The target was a stress-response A/B barrel domain-containing protein from leotiomyceta, possibly a single domain of it: MVVYHIVLLQVKSGASPENVKNAISNIETLKDTCLHRDTGAPYMLSSVGGRDNSLEGLQNGITHVIVEQFHSEEDRQYYLKHEEGHKNFVKGLAGLVDKVQIVGFTPGVF

The starting binder was an antibody Fv: VH: EVQLVESGGGLVQPGGSLRLSCAASGFPEDYLVIHWVRQAPGKGLEWVAKINTRRDKIYYADSVKGRFTISADTSKNTAYLQMNSLRAEDTAVYYCSRYTFTESGGLELYWGQGTLVTVSS VL: DIQMTQSPSSLSASVGDRVTITCRASQDSDDDVAWYQQKPGKAPKLLIYSDTILESGVPSRFSGSRSGTDFTLTISSLQPEDFATYYCQQSSDNQLRTFGQGTKVEIK

The site centered on a target loop running from Leu35 to Tyr43, flanked by helical residues including Glu74, Lys81, His82 and Lys87. The heavy chain covered much of the loop, while light-chain aspartates faced the basic Arg37, Lys81 and Lys87. Binder residues carry the prefix H: or L:, unprefixed residues are the target's, and numbering is sequential along each chain. All structures and binding effects were computed rather than measured, and may be mistaken.

Round 1 combined H:F101L, H:L107I and L:R97I, and in this model they appeared to weaken binding. H:Phe101 had packed against His36, Thr39, Ala41 and Tyr43, H:Leu107 against His36, and L:Arg97 had formed a salt bridge with Asp38 while lying near the like-charged Arg37. The variant could not be placed reliably, so its contacts were unknown, but losing the ring or the charge may have been costly.

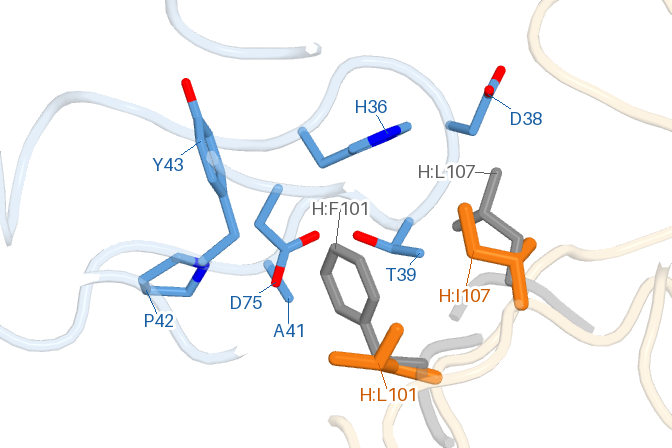
H:F101L and H:L107I overlaid on the earlier pose near target His36, Thr39 and Tyr43, with old side chains gray, new ones orange and target residues blue. Here and below, any dashes link polar atoms that lie close in one sampled model; the text follows the consensus of the predictions, so the two can differ.

Once H:S104D was made in round 2, the binder was expected to grip more loosely than the current lead, still the starting design. The CDR-H3 serine had only grazed His71 and Ser72. With no dependable pose for the aspartate, the contacts did not explain the loss.

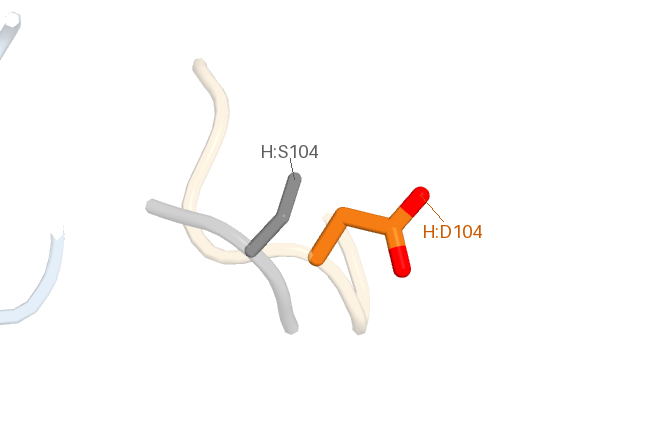
H:S104D overlaid on the earlier pose, with no target residue close enough to draw.

In round 3, H:G105S was predicted to make a poorer binder than the current lead. H:Gly105 had brushed His71, Ser72 and Asp75. The new pose was uncertain, but glycine permits backbone bends that other residues resist, and this loop may have needed one.

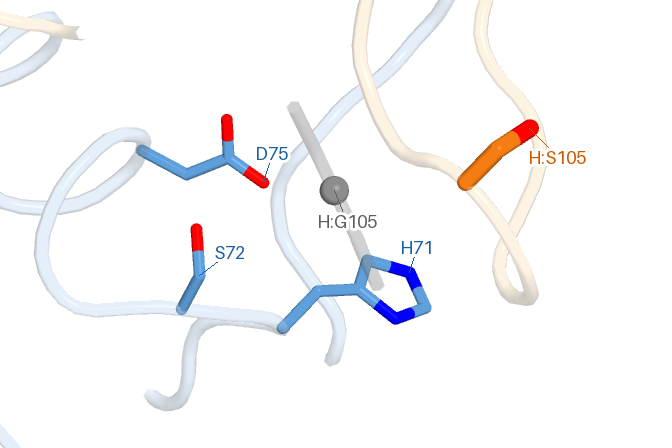
H:G105S overlaid on the earlier pose beside target His71, Ser72 and Asp75.

Round 4's H:R54K, H:S104T, L:Q95N and L:R97K left the modelled hold looser. H:Arg54 had packed on Leu35 and hydrogen-bonded to the Gly40 backbone, and L:Gln95 had rested on Arg37. Conservative substitutions still alter reach and hydrogen-bond geometry, though without a trustworthy pose none could be singled out.

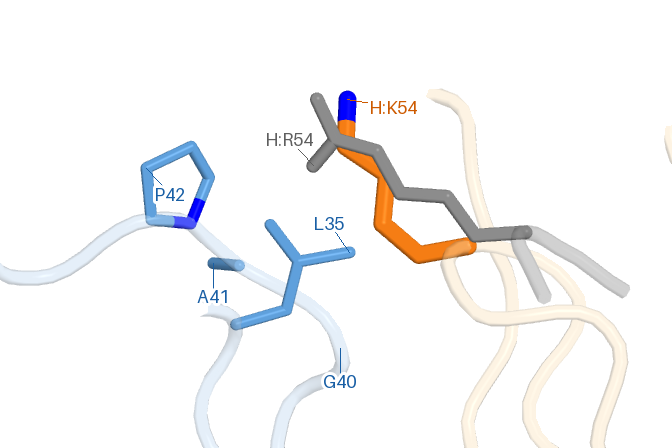
H:R54K overlaid on the earlier pose near target Leu35 and Gly40.

For round 5's variant, H:K50D with H:T100L and H:G105N, predicted binding deteriorated. H:Lys50 had donated a hydrogen bond to the Arg37 backbone, which a charged aspartate cannot do, whereas H:Thr100 had merely skimmed Thr39. No clear pose emerged, and replacing H:Gly105 was again a possible cause.

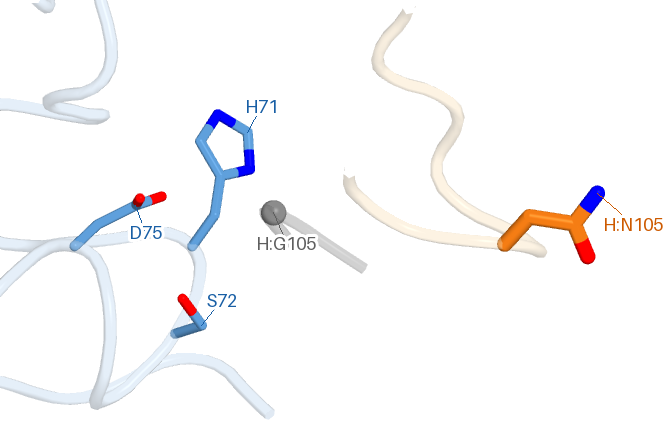
H:G105N overlaid on the earlier pose beside target His71, Ser72 and Asp75.

Round 6 brought H:R54K, L:S92A, L:Q95F and L:R97I, which appeared in the model to reduce binding. The CDR-L3 substitutions stripped polar groups from around Arg37 and Asp38, including the charge behind the Asp38 salt bridge. Nonpolar side chains may have suited this charged patch poorly, but the pose was unresolved and H:Arg54 had changed too.

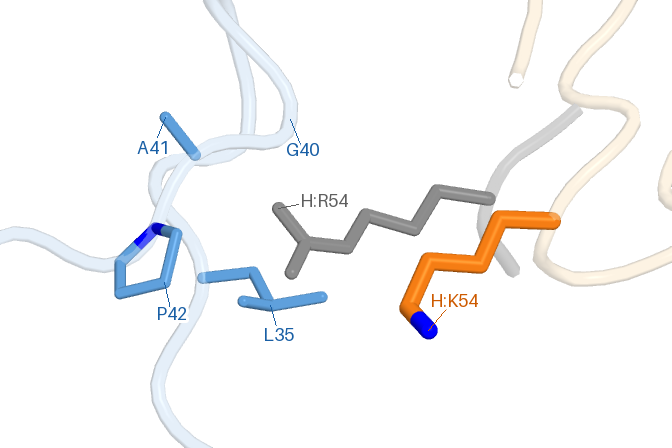
H:R54K overlaid on the earlier pose near target Leu35, Gly40 and Ala41.

With L:D31Y in round 7, the expected grip was looser than the current lead's. The CDR-L1 aspartate had made only glancing contact with Lys81. The tyrosine variant had no reliable placement, though a bulky ring may have been hard to accommodate there.

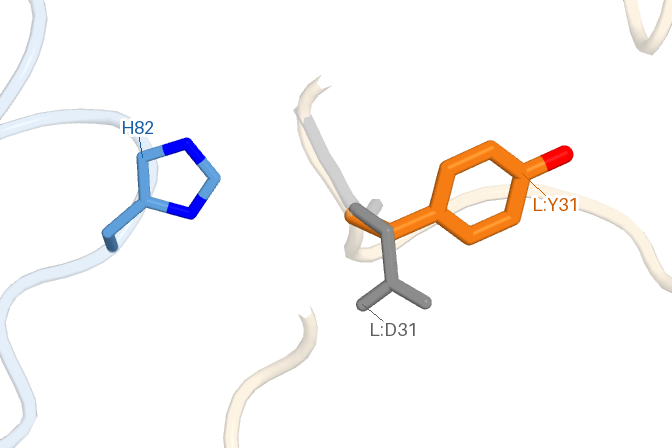
L:D31Y overlaid on the earlier pose near target His82.

Round 8's H:S104D, H:G106R, L:D30N and L:D51E were predicted to make a better binder, and together became the current lead. H:Asp104 and H:Arg106 had no steady target contact, L:Asn30 grazed Lys81 and His82 as before, and L:Glu51 gave up the aspartate's salt bridge with Lys81. Elsewhere, H:Tyr31 gained packing on Thr39. These contacts hardly explained the gain, and since H:S104D had lost alone, it either depended on its companions or was outweighed by them.

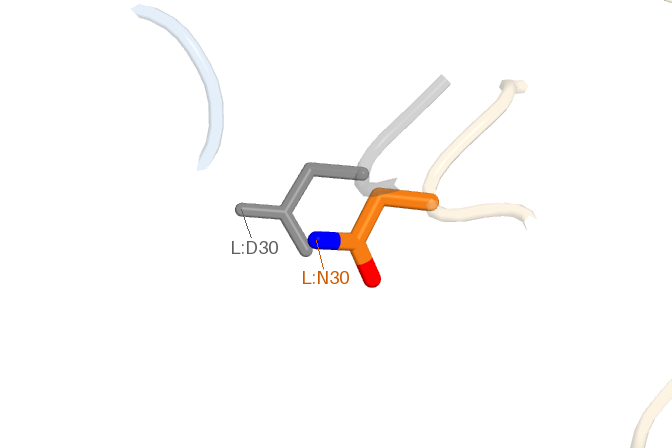
L:D30N, with no target residue close enough to draw.

In round 9, L:R97K alone loosened the computed hold. In this lead, the arginine formed its salt bridge with Asp38 without sitting close to Arg37. Lysine kept the charge, but its pose was uncertain and the reason for the loss unclear.

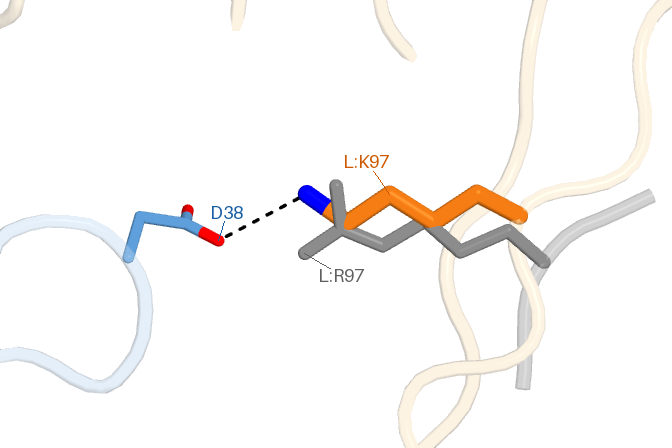
L:R97K beside target Asp38.

With H:R54H, H:R55K and L:D93K in round 10, predicted binding deteriorated sharply. Both CDR-H2 arginines had packed on Leu35 while hydrogen-bonding to backbone, at Gly40 and Thr33 respectively. L:Asp93 only brushed His82 in this lead, but reversing its charge near a basic patch may have added repulsion. No credible pose was available to separate these effects.

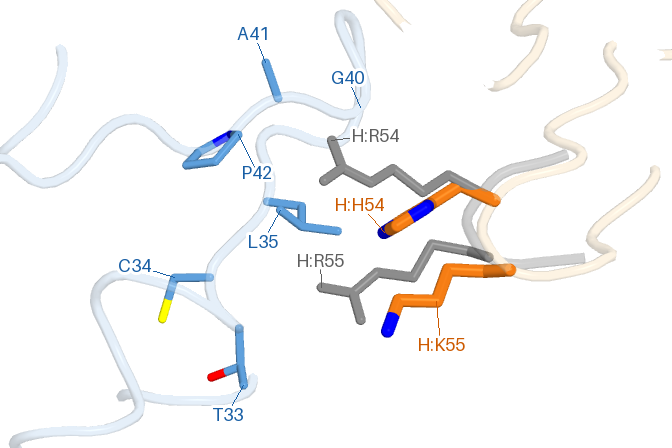
H:R54H and H:R55K overlaid on the earlier pose near target Thr33, Leu35 and Gly40.

Round 11's H:F101W appeared, in this model, to leave the binder worse at binding. Phenylalanine had nestled among His36, Thr39, Ala41 and Tyr43. Tryptophan's placement was unreliable, but the loss suggested that its larger ring fitted this niche less well.

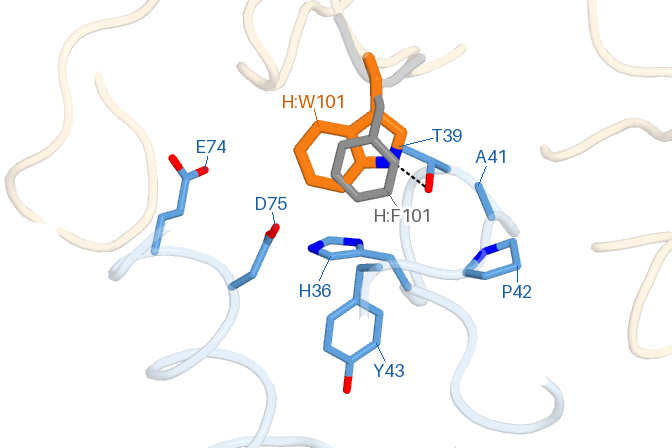
H:F101W among target His36, Thr39, Ala41 and Tyr43.

Once H:V33H was made in round 12, the expected grip was far looser. The small CDR-H1 valine had lain lightly against the target loop from Arg37 to Gly40. Histidine gave no convincing pose and may have crowded the loop, since light contact need not mean spare room.

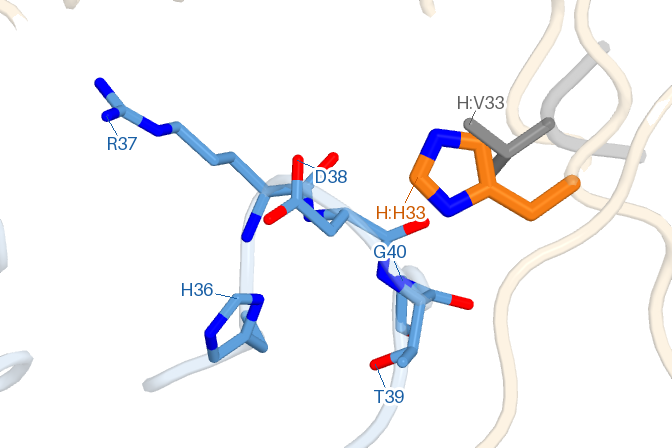
H:V33H beside the target loop from His36 to Gly40.

Round 13's H:R54I, L:N30H and L:D32T were predicted to make a far poorer binder. L:Asp32 had formed salt bridges with Arg37 and Lys81, and both hydrogen-bonded to and packed on His82. Threonine could not supply that charge, nor isoleucine the side-chain bond from H:Arg54 to Gly40. Either loss might have mattered, but the pose was undetermined.

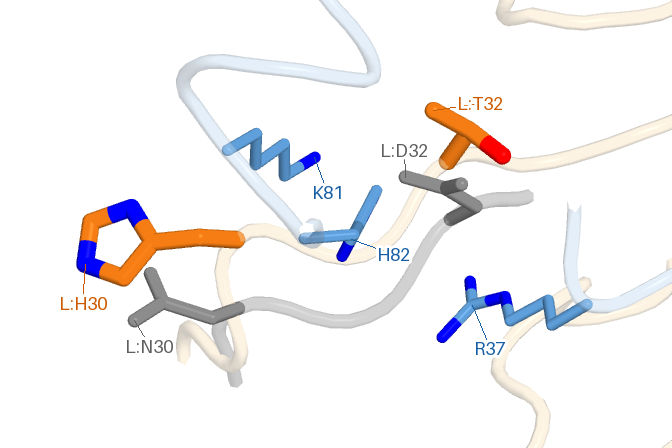
L:N30H and L:D32T overlaid on the earlier pose near target Arg37, Lys81 and His82.

In round 14, L:D31Q tightened the modelled hold and joined the current lead. Where aspartate had skimmed Lys81, glutamine hydrogen-bonded to it through its own backbone, although H:Tyr99 lost packing on Thr39. The flexible side chain may have let CDR-L1 settle in a way that tyrosine had not.

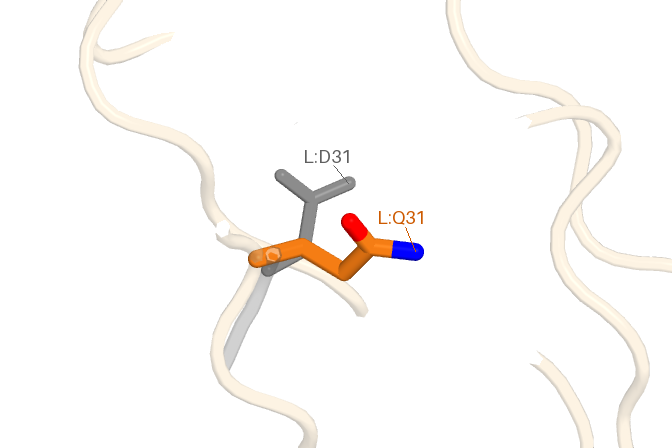
L:D31Q, with no target residue close enough to draw.

For round 15's L:D32Y variant, predicted binding fell steeply. This substitution alone removed the carboxylate serving Arg37, Lys81 and His82. Although the new pose was uncertain, the result agreed with round 13 in suggesting that a compact acid belonged here.

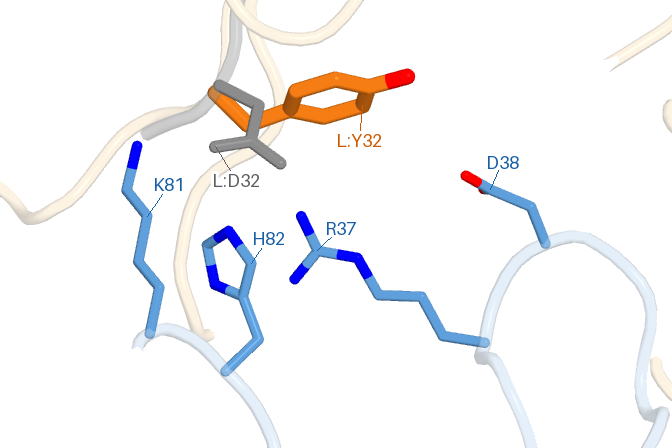
L:D32Y overlaid on the earlier pose near target Arg37, Lys81 and His82.

Round 16 combined H:Y31F, H:V33I and H:F101Y, and binding appeared much worse in the model. H:Tyr31 had packed on Thr39 and Gly40 and hydrogen-bonded to the backbone from Thr39 to Ala41. Phenylalanine lacked its hydroxyl, while the other substitutions added bulk where larger residues had already lost. Without a settled pose, each remained a plausible cause.

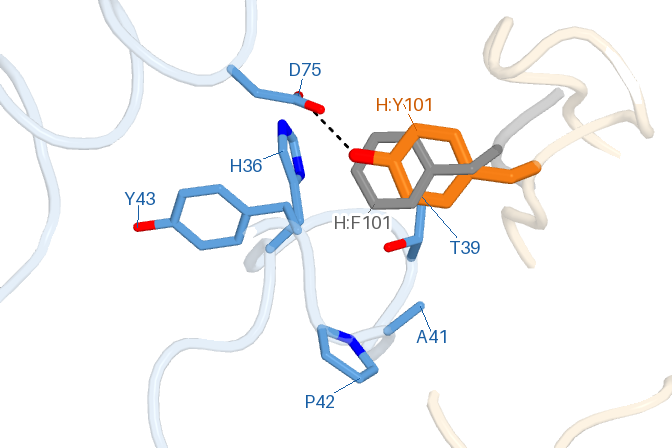
H:F101Y among target His36, Thr39, Ala41 and Tyr43.

When L:R97K returned in round 17, the expected grip was tighter, and the substitution was kept. In this lead, L:Arg97 lay near the like-charged Arg37, and lysine shed that proximity while preserving the Asp38 salt bridge. H:Tyr99 regained packing on Thr39, though L:Ser91 lost a hydrogen bond to Arg37. Only L:D31Q distinguished this background from round 9's, so lysine may have helped because the pose had shifted, although variability in the predictions could also explain the reversal.

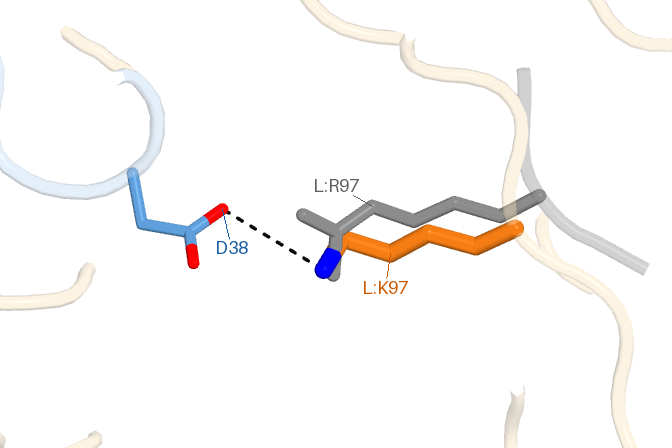
L:R97K next to target Asp38.

Round 18's H:T102D, H:L109Q and L:E55Y were predicted to improve on the current lead and were carried forward. None of these positions touched the target steadily before or after, but H:Val33 gained packing on Asp38. Any benefit was presumably indirect and could not be assigned to one substitution.

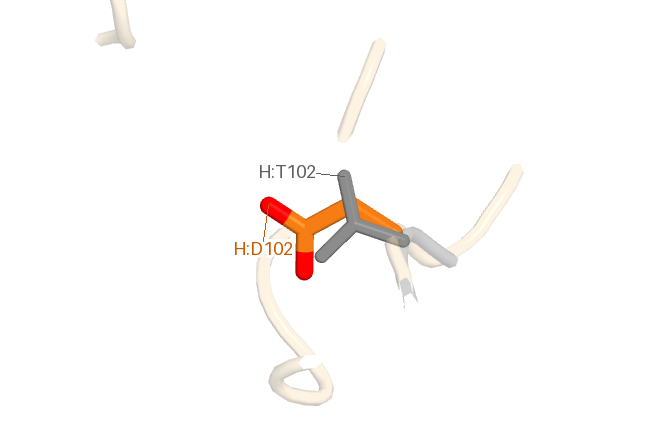
H:T102D, with no target residue close enough to draw.

The best design overall came from round 18: VH: EVQLVESGGGLVQPGGSLRLSCAASGFPEDYLVIHWVRQAPGKGLEWVAKINTRRDKIYYADSVKGRFTISADTSKNTAYLQMNSLRAEDTAVYYCSRYTFDEDGRLEQYWGQGTLVTVSS VL: DIQMTQSPSSLSASVGDRVTITCRASQDSNQDVAWYQQKPGKAPKLLIYSETILYSGVPSRFSGSRSGTDFTLTISSLQPEDFATYYCQQSSDNQLKTFGQGTKVEIK

It carried H:T102D, H:S104D, H:G106R, H:L109Q, L:D30N, L:D31Q, L:D51E, L:E55Y and L:R97K. It was predicted to bind far better than the start, with moderate confidence in the modelled interface.

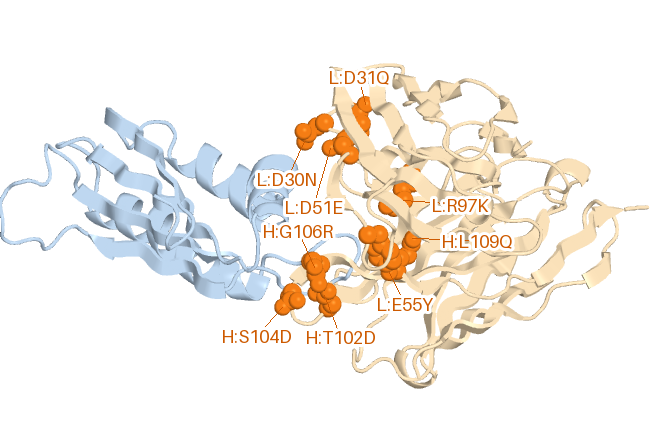
The whole final complex, with the target pale blue, the binder pale orange and side chains that differ from the start as orange spheres.

Against the target loop, the predictions favored keeping the heavy chain's original fit: a small H:Val33, phenylalanine at H:101, and tyrosines at H:31 and H:99 packing around Thr39. H:Lys50, H:Arg54 and H:Arg55 supplied hydrogen bonds to the target backbone, with the arginines also covering Leu35, although these residues were only ever changed alongside others.

Around the charged patch, the predictions favored complementary side chains: L:Asp32 for Arg37, Lys81 and His82, L:Asp93 for Arg37 and Lys87, and positive charges at H:50 and L:97 for Asp38. Whether lysine or arginine suited L:97 depended on the background. At the edge, the neutral amides L:Asn30 and L:Gln31 lay against Lys81 in the best design.

The predictions argued against enlarging H:Val33 or H:Phe101, replacing H:Gly105, removing the acid at L:32, or putting tyrosine at L:31. The modelled gains came mostly from peripheral substitutions that left the central contacts in place.